# Designing a minibinder for a DUF1269 protein

The target is a DUF1269 domain-containing protein from Caulobacteraceae.

Target sequence: MDFGSKTWTQSMTNDWQEEAFAKYVEQQKRLDALQRQRLAERGEVLIELVGSDDDGAPSDPQFQAELSPMADTLGANGVSYSQTMMTFDAADGLGHSLPEFTVLLKTLGAPAIAAVAGVAGTWVGGRLGRKVRLKIGDLEAEGRSIEEVQALLILATDYAAEKAAEKAAEKGEVAETSSKETEK

Starting binder sequence: NKYEIEIRIYKLPDGKYLVLALEYDLDDPKYHLLEVKEVDADEDVSAEYEDGKLIVYDENGNEI

In silico complex, binder last:
């Protein structure tokens, strides 16, 4: 296949660019995994309201207004959470909220799960292409309906409980060998 | 890549069942949600993921 004086031009350039991109992607995966593991250690889930291509920047007043229902719902249900903030070096000098909510799962009970799934459903239904992303430990998944977000919140709670139980077993509080390989 | 399908079934307080199909990436340990269904059933349900579709069965083996 490389029988020609021009085998080096196009192929070499594309391979170099692909290699650099692959290294960048691998670094981003590593950083993301570290973030997700820290969330799991703290019993927290990151909830992201992912916009569509047609959504404005986070600084857009309408975008900001659409974030408030999630914060209001978490607060009204007594959920312990934080929201990521960003400060721009812009003429306004004002910060704005990002669509990222870190939720302490032990404060997220069944009524709160239903309420959060409802608000997430309103977000998704507001514009085609929107979704809700949850991150914790080995879980990184997206929901596009009330039912999917409810399922992901339940799964995140179950995952956190599993990890807490594994941590307790590692300290020798339970002498069972339940960490056998899962062949099924 | 190597993947493993996992089914999880949760019984909700109102008596309905929430059934999840998950995909676990064995080479990049991470779960992805493939599909979810909410079903009514008088008794326990079972499920499988076949040909890209989540199928839920009642206690008698009838598809719900």
């Amino acid at each position: 296949m490389d029988f020609g004086s021009k085998t080096w031009t196009q192929s070499m350039t594309n391979d170099w660019q692909e290699e650099a991109f692959a290294k960048y992607v691998e670094q981003q995966k590593r950083l993301d995994a570290l973030q997700r593991q820290r969330l799991a250690e703290r019993g927290e889930v990151l909830i992201e309201l992912v916009g569509s291509d047609d959504d404005g920047a986070p600084s857009d007043p309408q975008f900001q207004a659409e974030l408030s229902p999630m914060a209001d719902t978490l607060g009204a249900n007594g959920v312990s959470y934080s929201q990521t903030m960003m400060t721009f070096d812009a003429a306004d000098g004002l910060g704005h909220s990002l669509p990222e909510f870190t939720v302490l799962l032990k404060t997220l009970g069944a009524p709160a799960i239903a309420a959060v799934a409802g608000v997430a459903g309103t977000w998704v239904g507001g514009r085609l292409g929107r979704k809700v992303r949850l991150k914790i430990g080995d879980l990184e998944a997206e929901g596009r309906s009330i039912e999917e977000v409810q399922a992901l919140l339940i799964l995140a709670t179950d995952y956190a409980a599993e990890k807490a139980a594994e941590k307790a077993a590692e300290k020798g509080e339970v002498a069972e060998t339940s960490s056998k390989e899962t062949e099924k | 890549n190597k993947y493993e399908i996992e089914i999880r079934i949760y019984k909700l307080p109102d008596g309905k069942y929430l059934v999840l199909a998950l995909e676990y990436d064995l080479d990049d340990p991470k779960y992805h949600l493939l599909e979810v269904k909410e079903v009514d059933a008088d008794e326990d349900v079972s499920a499988e993921y076949e040909d890209g579709k989540l199928i839920v069965y009642d206690e008698n083996g009838n598809e719900i």

All structures and binding effects are computed rather than measured, and may be mistaken.

## The binder's strands and the target's acidic residues

The first variant changes binder proline 29 to lysine, and predicted binding is essentially unchanged. Either residue, in the binder's third strand, only grazes target Asp138, so the added positive charge finds no firm partner. The starting design remains the incumbent, the best design so far and the parent of the next variant.

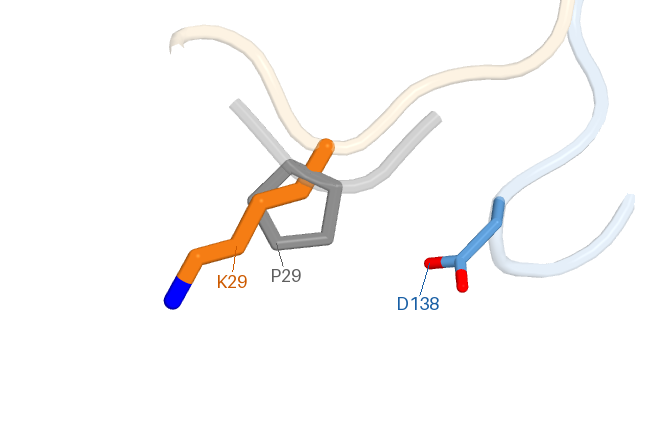
Binder proline 29 to lysine near target Asp138, with the old side chain gray, the new one orange and the target blue. Dashes in these pictures mark polar contacts in a single prediction; a bond that most other predictions lack is treated as absent in the text.

Changing the neighboring binder residue, lysine 30, to tyrosine is predicted to destabilize the complex greatly. Lys30 lies against target Glu140 and forms a salt bridge with it, which a neutral ring cannot do. That loss is a plausible cause, although the variant cannot be placed reliably on the target.

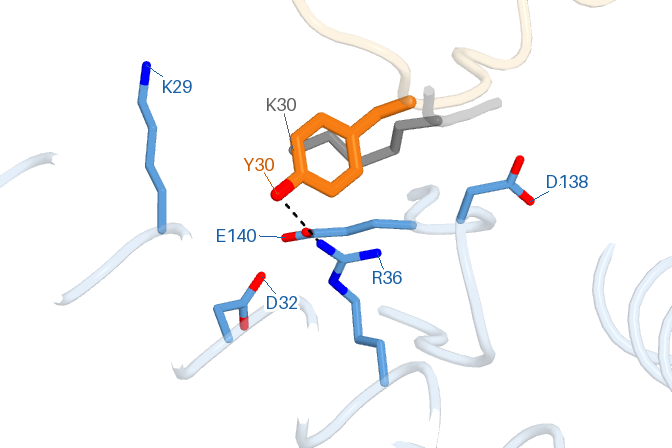
Binder lysine 30 to tyrosine, with target Arg36, Asp138 and Glu140.

With binder arginine 8 changed to histidine and tyrosine 24 to lysine, predicted binding is weaker. Arg8, in the first strand, forms salt bridges with target Asp158 and Glu162, while binder Tyr24, in the second, brushes target Asp138. Histidine is shorter than arginine and mostly uncharged, but the new binding geometry is uncertain and neither mutation can be blamed alone.

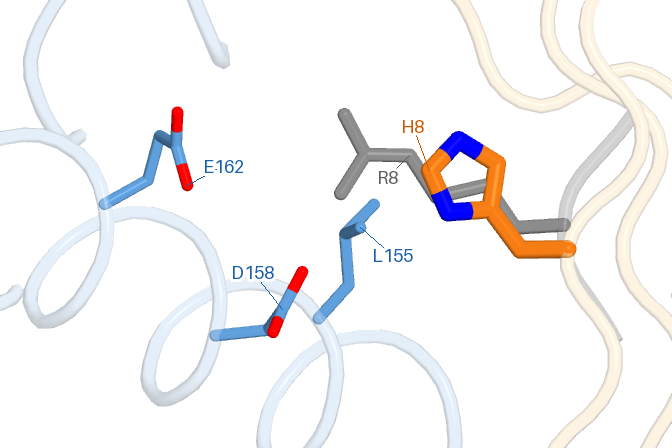
Binder arginine 8 to histidine, with target Leu155, Asp158 and Glu162.

Mutating binder arginine 8 to proline and tyrosine 10 to phenylalanine is also predicted to diminish binding. Tyr10, in the first strand, rests on target Ile154 and Asp158 and hydrogen-bonds to the latter. Phenylalanine lacks the hydroxyl, while proline removes a charge and generally disrupts strands. No dependable structure emerges to show which matters.

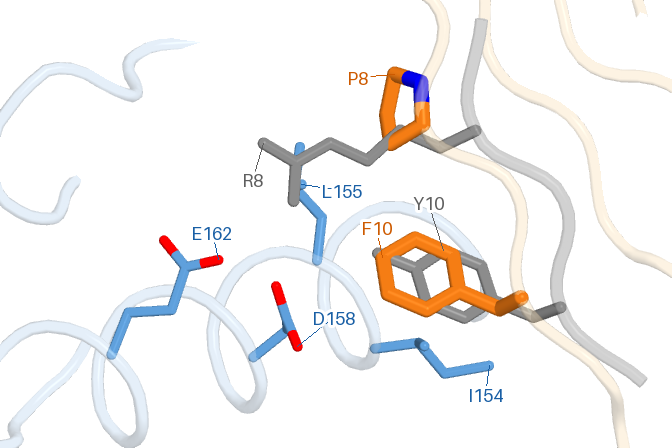
Binder arginine 8 to proline and tyrosine 10 to phenylalanine, with target Ile154, Asp158 and Glu162.

The mutation of binder leucine 33 to lysine leaves predicted binding about level, and it is not kept. Leu33, in the third strand, contacts target Glu148 and Leu152, whereas lysine finds no lasting partner. The binder shifts: its Glu6 hydrogen-bonds to target Tyr159, its Leu18 reaches target Glu147 and Gln150, and its Tyr31 no longer nestles against target Asp138. These gains and losses may cancel.

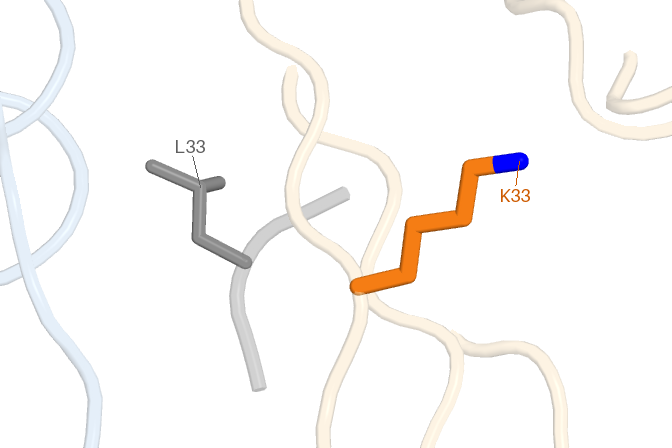
Binder leucine 33 to lysine, with the old binder superimposed on the new pose.

When binder tyrosine 10 is changed to arginine, the modelled interface deteriorates. Arginine could in principle pair with target Asp158, yet the variant has no well-defined placement. The ring's fit against target Ile154 and Asp158 may matter more here than a complementary charge.

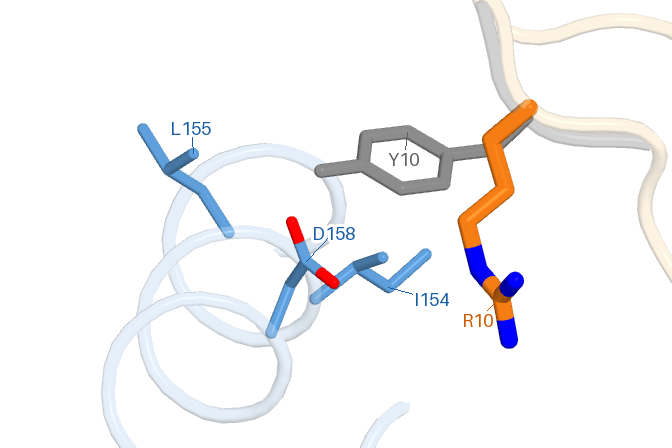
Binder tyrosine 10 to arginine, overlaid on the earlier pose, with target Ile154, Leu155 and Asp158.

## The amino terminus and the strand edge

Changing binder asparagine 1 to serine is predicted to stabilize the complex, and this variant becomes the incumbent. Neither terminal residue makes a persistent contact with the target. Elsewhere, binder Leu18 now meets target Gln150 and binder Tyr24 settles against target Asp138, but the contacts do not explain how serine brings this about.

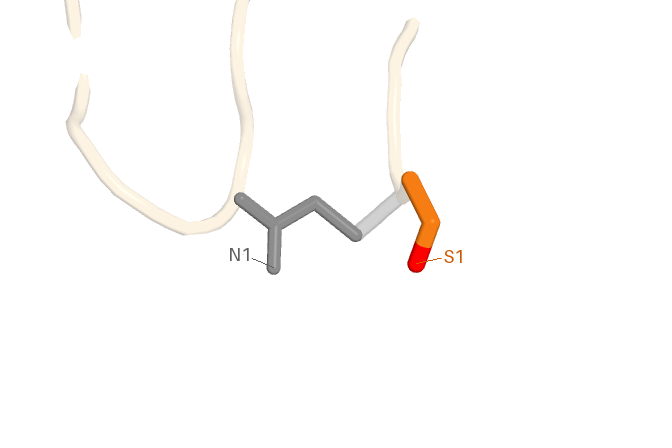
Asparagine 1 to serine in the binder.

Predicted binding is much weaker after mutating binder tyrosine 24 to histidine and tyrosine 31 to asparagine. In the incumbent, both tyrosines lie against target Asp138. Binder Tyr31 also touches target Leu139 and makes a backbone-to-backbone hydrogen bond with Asp138, at the start of a target strand. Asparagine has the same backbone groups, so the loss may lie in side-chain packing or strand stability, but the variant's position is too uncertain to tell.

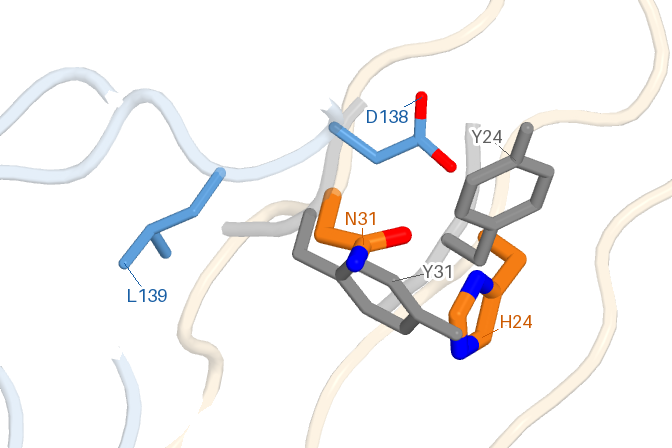
Binder tyrosine 24 to histidine and tyrosine 31 to asparagine, with target Asp138 and Leu139.

## The target's helical face

The next variant changes binder leucine 18 to tyrosine and glutamate 38 to leucine. The modelled interface improves greatly, and both mutations enter the incumbent. Leu18, in the second strand, contacts target Gln150 and Ala151. The larger tyrosine keeps these contacts, extends to target Glu147 and Ile154, and hydrogen-bonds to Gln150, suiting a surface that is partly polar and partly hydrophobic.

In the third strand, binder Glu38 sits close to the like charge of target Glu147. Leucine makes no steady contact there but presumably relieves the repulsion. Binder His32 also gains a hydrogen bond to the backbone of target Glu140, while binder Tyr24 loses its packing with target Asp138. The share owed to each mutation is unknown.

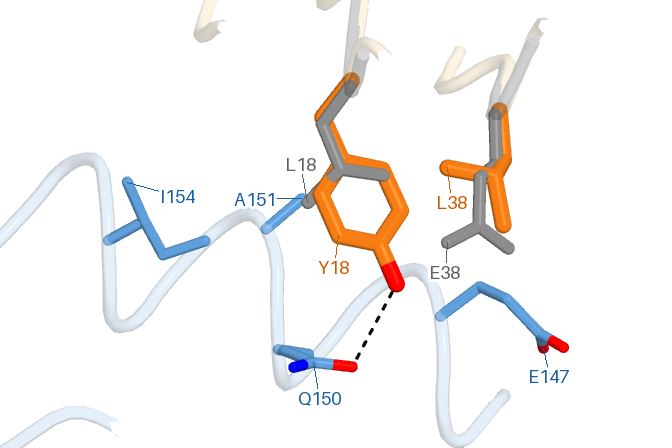
Binder leucine 18 to tyrosine and glutamate 38 to leucine, with target Glu147, Gln150, Ala151 and Ile154.

Changing binder arginine 8 to leucine is predicted to diminish binding sharply. Leucine preserves the contact with target Leu155 but gives up the salt bridges to target Asp158 and Glu162, and the hydrogen bond from binder His32 disappears. This single mutation suggests that hydrophobic contact is not enough beside such an acidic stretch of helix.

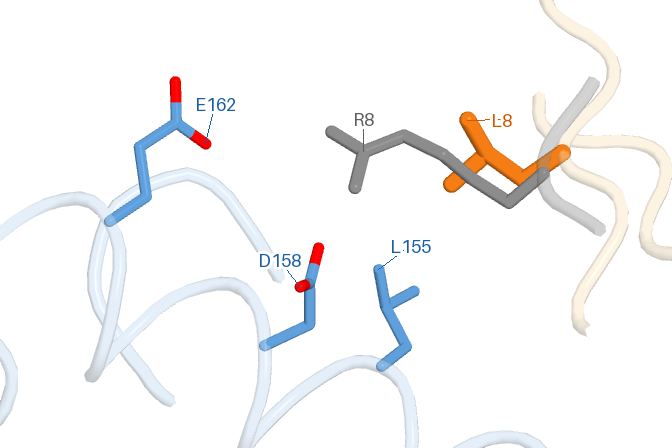
Binder arginine 8 to leucine, with target Leu155, Asp158 and Glu162.

With binder leucine 12 changed to tryptophan and proline 29 to lysine, predicted binding is stronger, and both mutations are carried forward. Leu12, in the first strand, scarcely reaches target Ile154, whereas the broad indole ring spans target Ala110, Ile113 and Ile154. Binder Lys29 only skims target Asp138. Contact with target Glu147 passes from binder Tyr18 to Leu38. Because the lysine alone made little difference in the starting design, tryptophan's coverage of a hydrophobic patch is the likelier source of the gain.

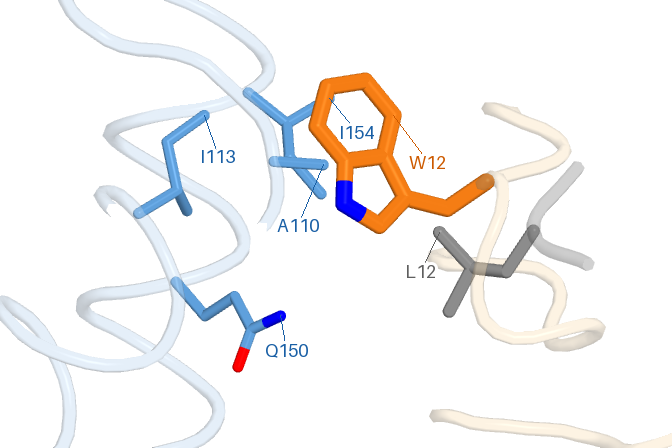
Binder leucine 12 to tryptophan, with target Ala110, Ile113, Gln150 and Ile154.

Mutating binder arginine 8 to isoleucine and tryptophan 12 to histidine is predicted to destabilize the complex severely. In this incumbent, Arg8 leans on target Leu155 without its earlier salt bridges, and binder Trp12 covers the hydrophobic patch. The variant yields no trustworthy arrangement. The lost positive charge, the smaller and more polar ring, or both may be responsible.

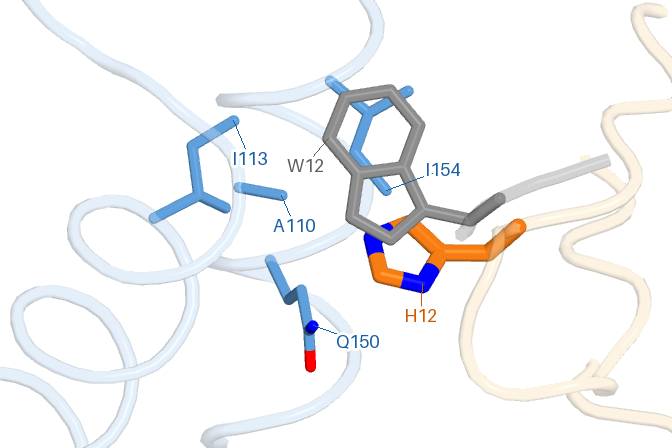
Binder tryptophan 12 to histidine, with target Ala110, Ile113 and Ile154.

## The binder's loops and adjoining strands

The modelled interface deteriorates markedly when binder aspartate 28 is changed to tryptophan and valine 36 to asparagine. Asp28, in a loop, hardly meets target Lys29. Tryptophan lies against target Gln28, Lys29 and Asp32, and gains a backbone hydrogen bond with target Arg36. In the third strand, binder Val36 contacts target Glu148 and Ala151, but asparagine only grazes Glu148.

The binder shifts and makes further contacts, including a salt bridge from its Lys30 to target Asp32. However, its Arg8 leaves target Leu155, and its Tyr10 loses both the packing with target Ile154 and the hydrogen bond to target Asp158. New contacts at the rim apparently cannot repay those lost on the main helix.

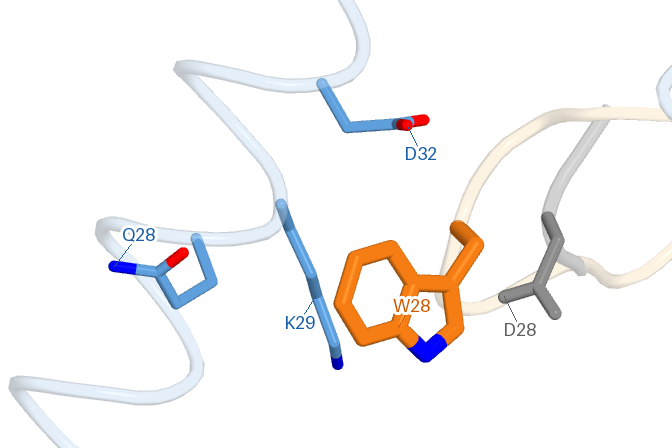
Binder aspartate 28 to tryptophan, with target Gln28, Lys29 and Asp32.

Changing binder tyrosine 10 to phenylalanine and aspartate 14 to glutamate makes predicted binding far weaker. Phenylalanine retains the ring's contacts with target Ile154, Leu155 and Asp158 but loses the hydrogen bond to Asp158. Binder loop residue 14 gives up a marginal contact with target Gln150, and binder Leu38 parts from target Glu147. The missing hydroxyl is a reasonable explanation, though its effect is not isolated.

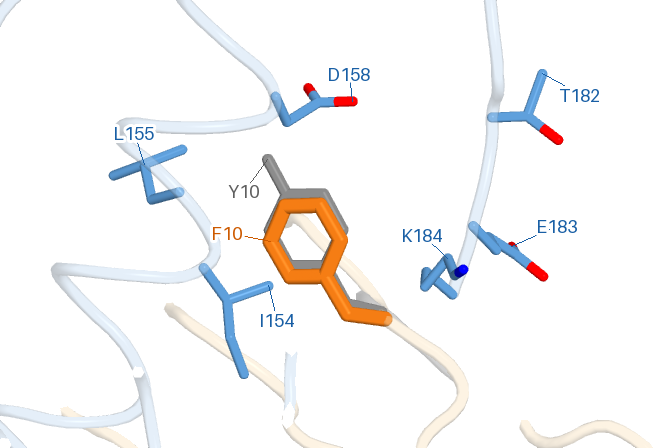
Binder tyrosine 10 to phenylalanine, with target Ile154, Leu155 and Asp158.

Together, the binder mutations tryptophan 12 to asparagine and tyrosine 31 to phenylalanine are predicted to diminish binding greatly. Asparagine loses target Ala110 and Ile113 and merely brushes Gln150 and Ile154. Phenylalanine keeps the packing with target Asp138 and Leu139 and the backbone bond to Asp138, but lacks the incumbent's backbone bond to target Glu140. Either loss could contribute. Added contacts, from binder Tyr24 to target Asp138 and binder Lys30 to target Asp32, do not compensate.

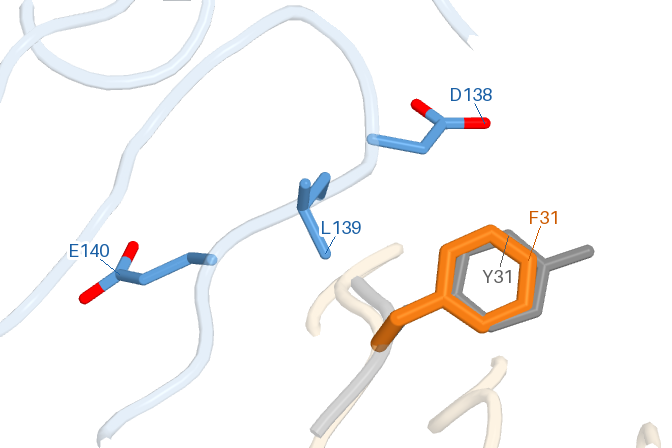
Binder tyrosine 31 to phenylalanine, with target Asp138, Leu139 and Glu140.

## The second and third strands

Mutating binder leucine 20 to threonine and leucine 33 to tryptophan is predicted to destabilize the complex substantially. Leu20, in the second strand, sits on target Ala151 and Leu155, which the shorter threonine hardly reaches. Tryptophan keeps leucine's contacts with target Glu148 and Leu152 and adds Ala141, Ala151 and Leu155, yet binder His32 loses its bond to target Glu140. Thinner central packing or crowding by the large ring may outweigh the wider coverage.

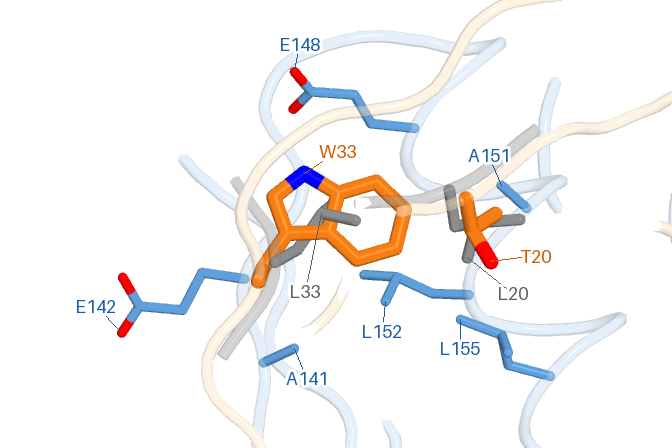
Binder leucine 20 to threonine and leucine 33 to tryptophan, with target Ala141, Glu148, Ala151, Leu152 and Leu155.

When binder lysine 30 is changed to asparagine, the modelled interface deteriorates sharply. Lysine lies along target Arg36 and Glu140 and forms a salt bridge with the glutamate. The short, neutral amide makes only glancing contact with these residues and target Asp138. As with tyrosine at this position, the result points to a need for positive charge with enough reach.

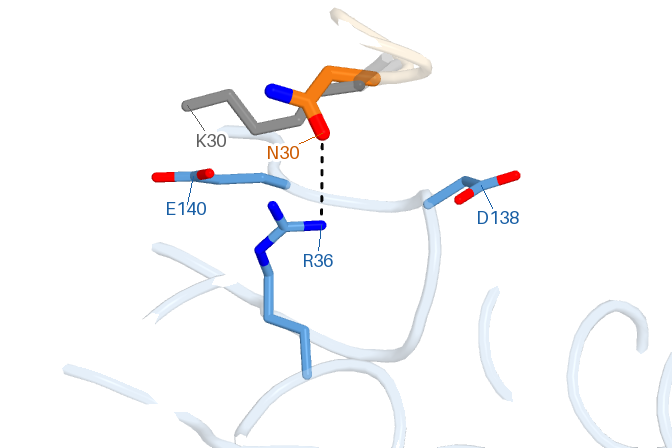
Binder lysine 30 to asparagine, with target Arg36, Asp138 and Glu140.

Predicted binding is far weaker with binder tyrosine 18 changed to glutamine and leucine 33 to lysine. Tyr18 hydrogen-bonds to target Gln150 and covers Ala151 and Ile154, while binder Leu33 contacts target Glu148 and Leu152. The variant cannot be positioned with any certainty. Lysine was tolerated in the starting design, which casts suspicion on the lost ring, although that tolerance came with a shift that may no longer be favorable.

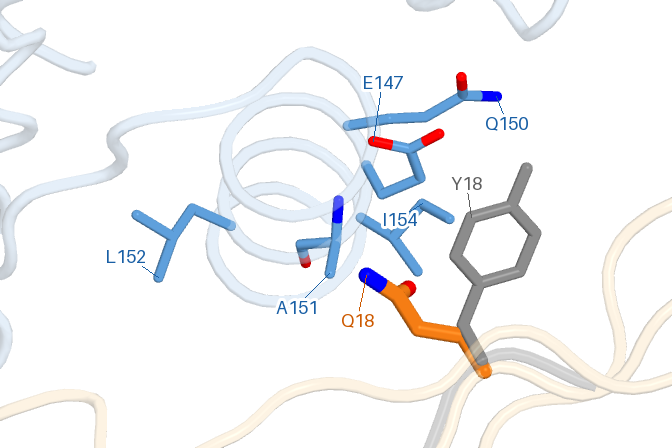
Binder tyrosine 18 to glutamine, overlaid on the earlier pose, with target Gln150, Ala151 and Ile154.

## The interface as a whole

The best design overall carries asparagine 1 to serine, leucine 12 to tryptophan, leucine 18 to tyrosine, proline 29 to lysine and glutamate 38 to leucine. Its predicted binding is much stronger than that of the starting design, and its interface is modelled with confidence.

Final binder sequence: SKYEIEIRIYKWPDGKYYVLALEYDLDDKKYHLLEVKLVDADEDVSAEYEDGKLIVYDENGNEI

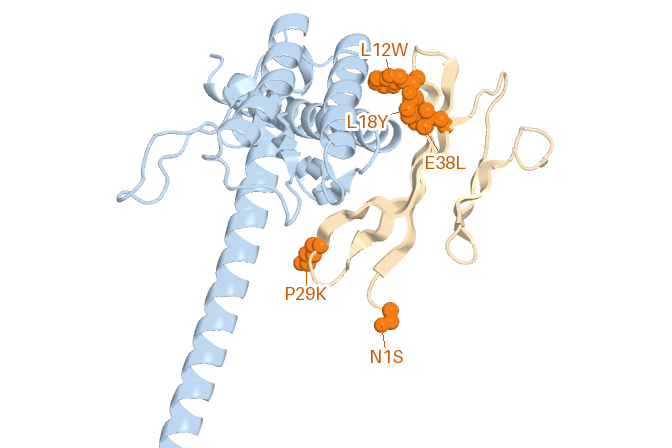
The final complex, with the target pale blue, the binder pale orange and the side chains that differ from the start as orange spheres.

The predictions favor a binder that lays a hydrophobic sheet across the target helix bearing Ala151, Leu152, Ile154 and Leu155. Binder Leu20, Leu22, Leu33 and Val36 supply the aliphatic center. Around it, the favored side chains are aromatic: tyrosines at binder positions 10 and 18 combine packing with hydrogen bonds to target Asp158 and Gln150, and tryptophan at 12 extends to target Ala110 and Ile113.

The predictions also favor long, positive side chains at binder position 8, near target Asp158 and Glu162, and position 30, opposite target Glu140. A neutral residue appears preferable at position 38, beside target Glu147. Binder Tyr31 and His32 secure the edge through hydrogen bonds to the target backbone at Asp138 and Glu140.

The changes to avoid, according to these predictions, are removing those positive charges, trimming the aromatic side chains, and adding bulk at the rim while giving up packing on the central helix.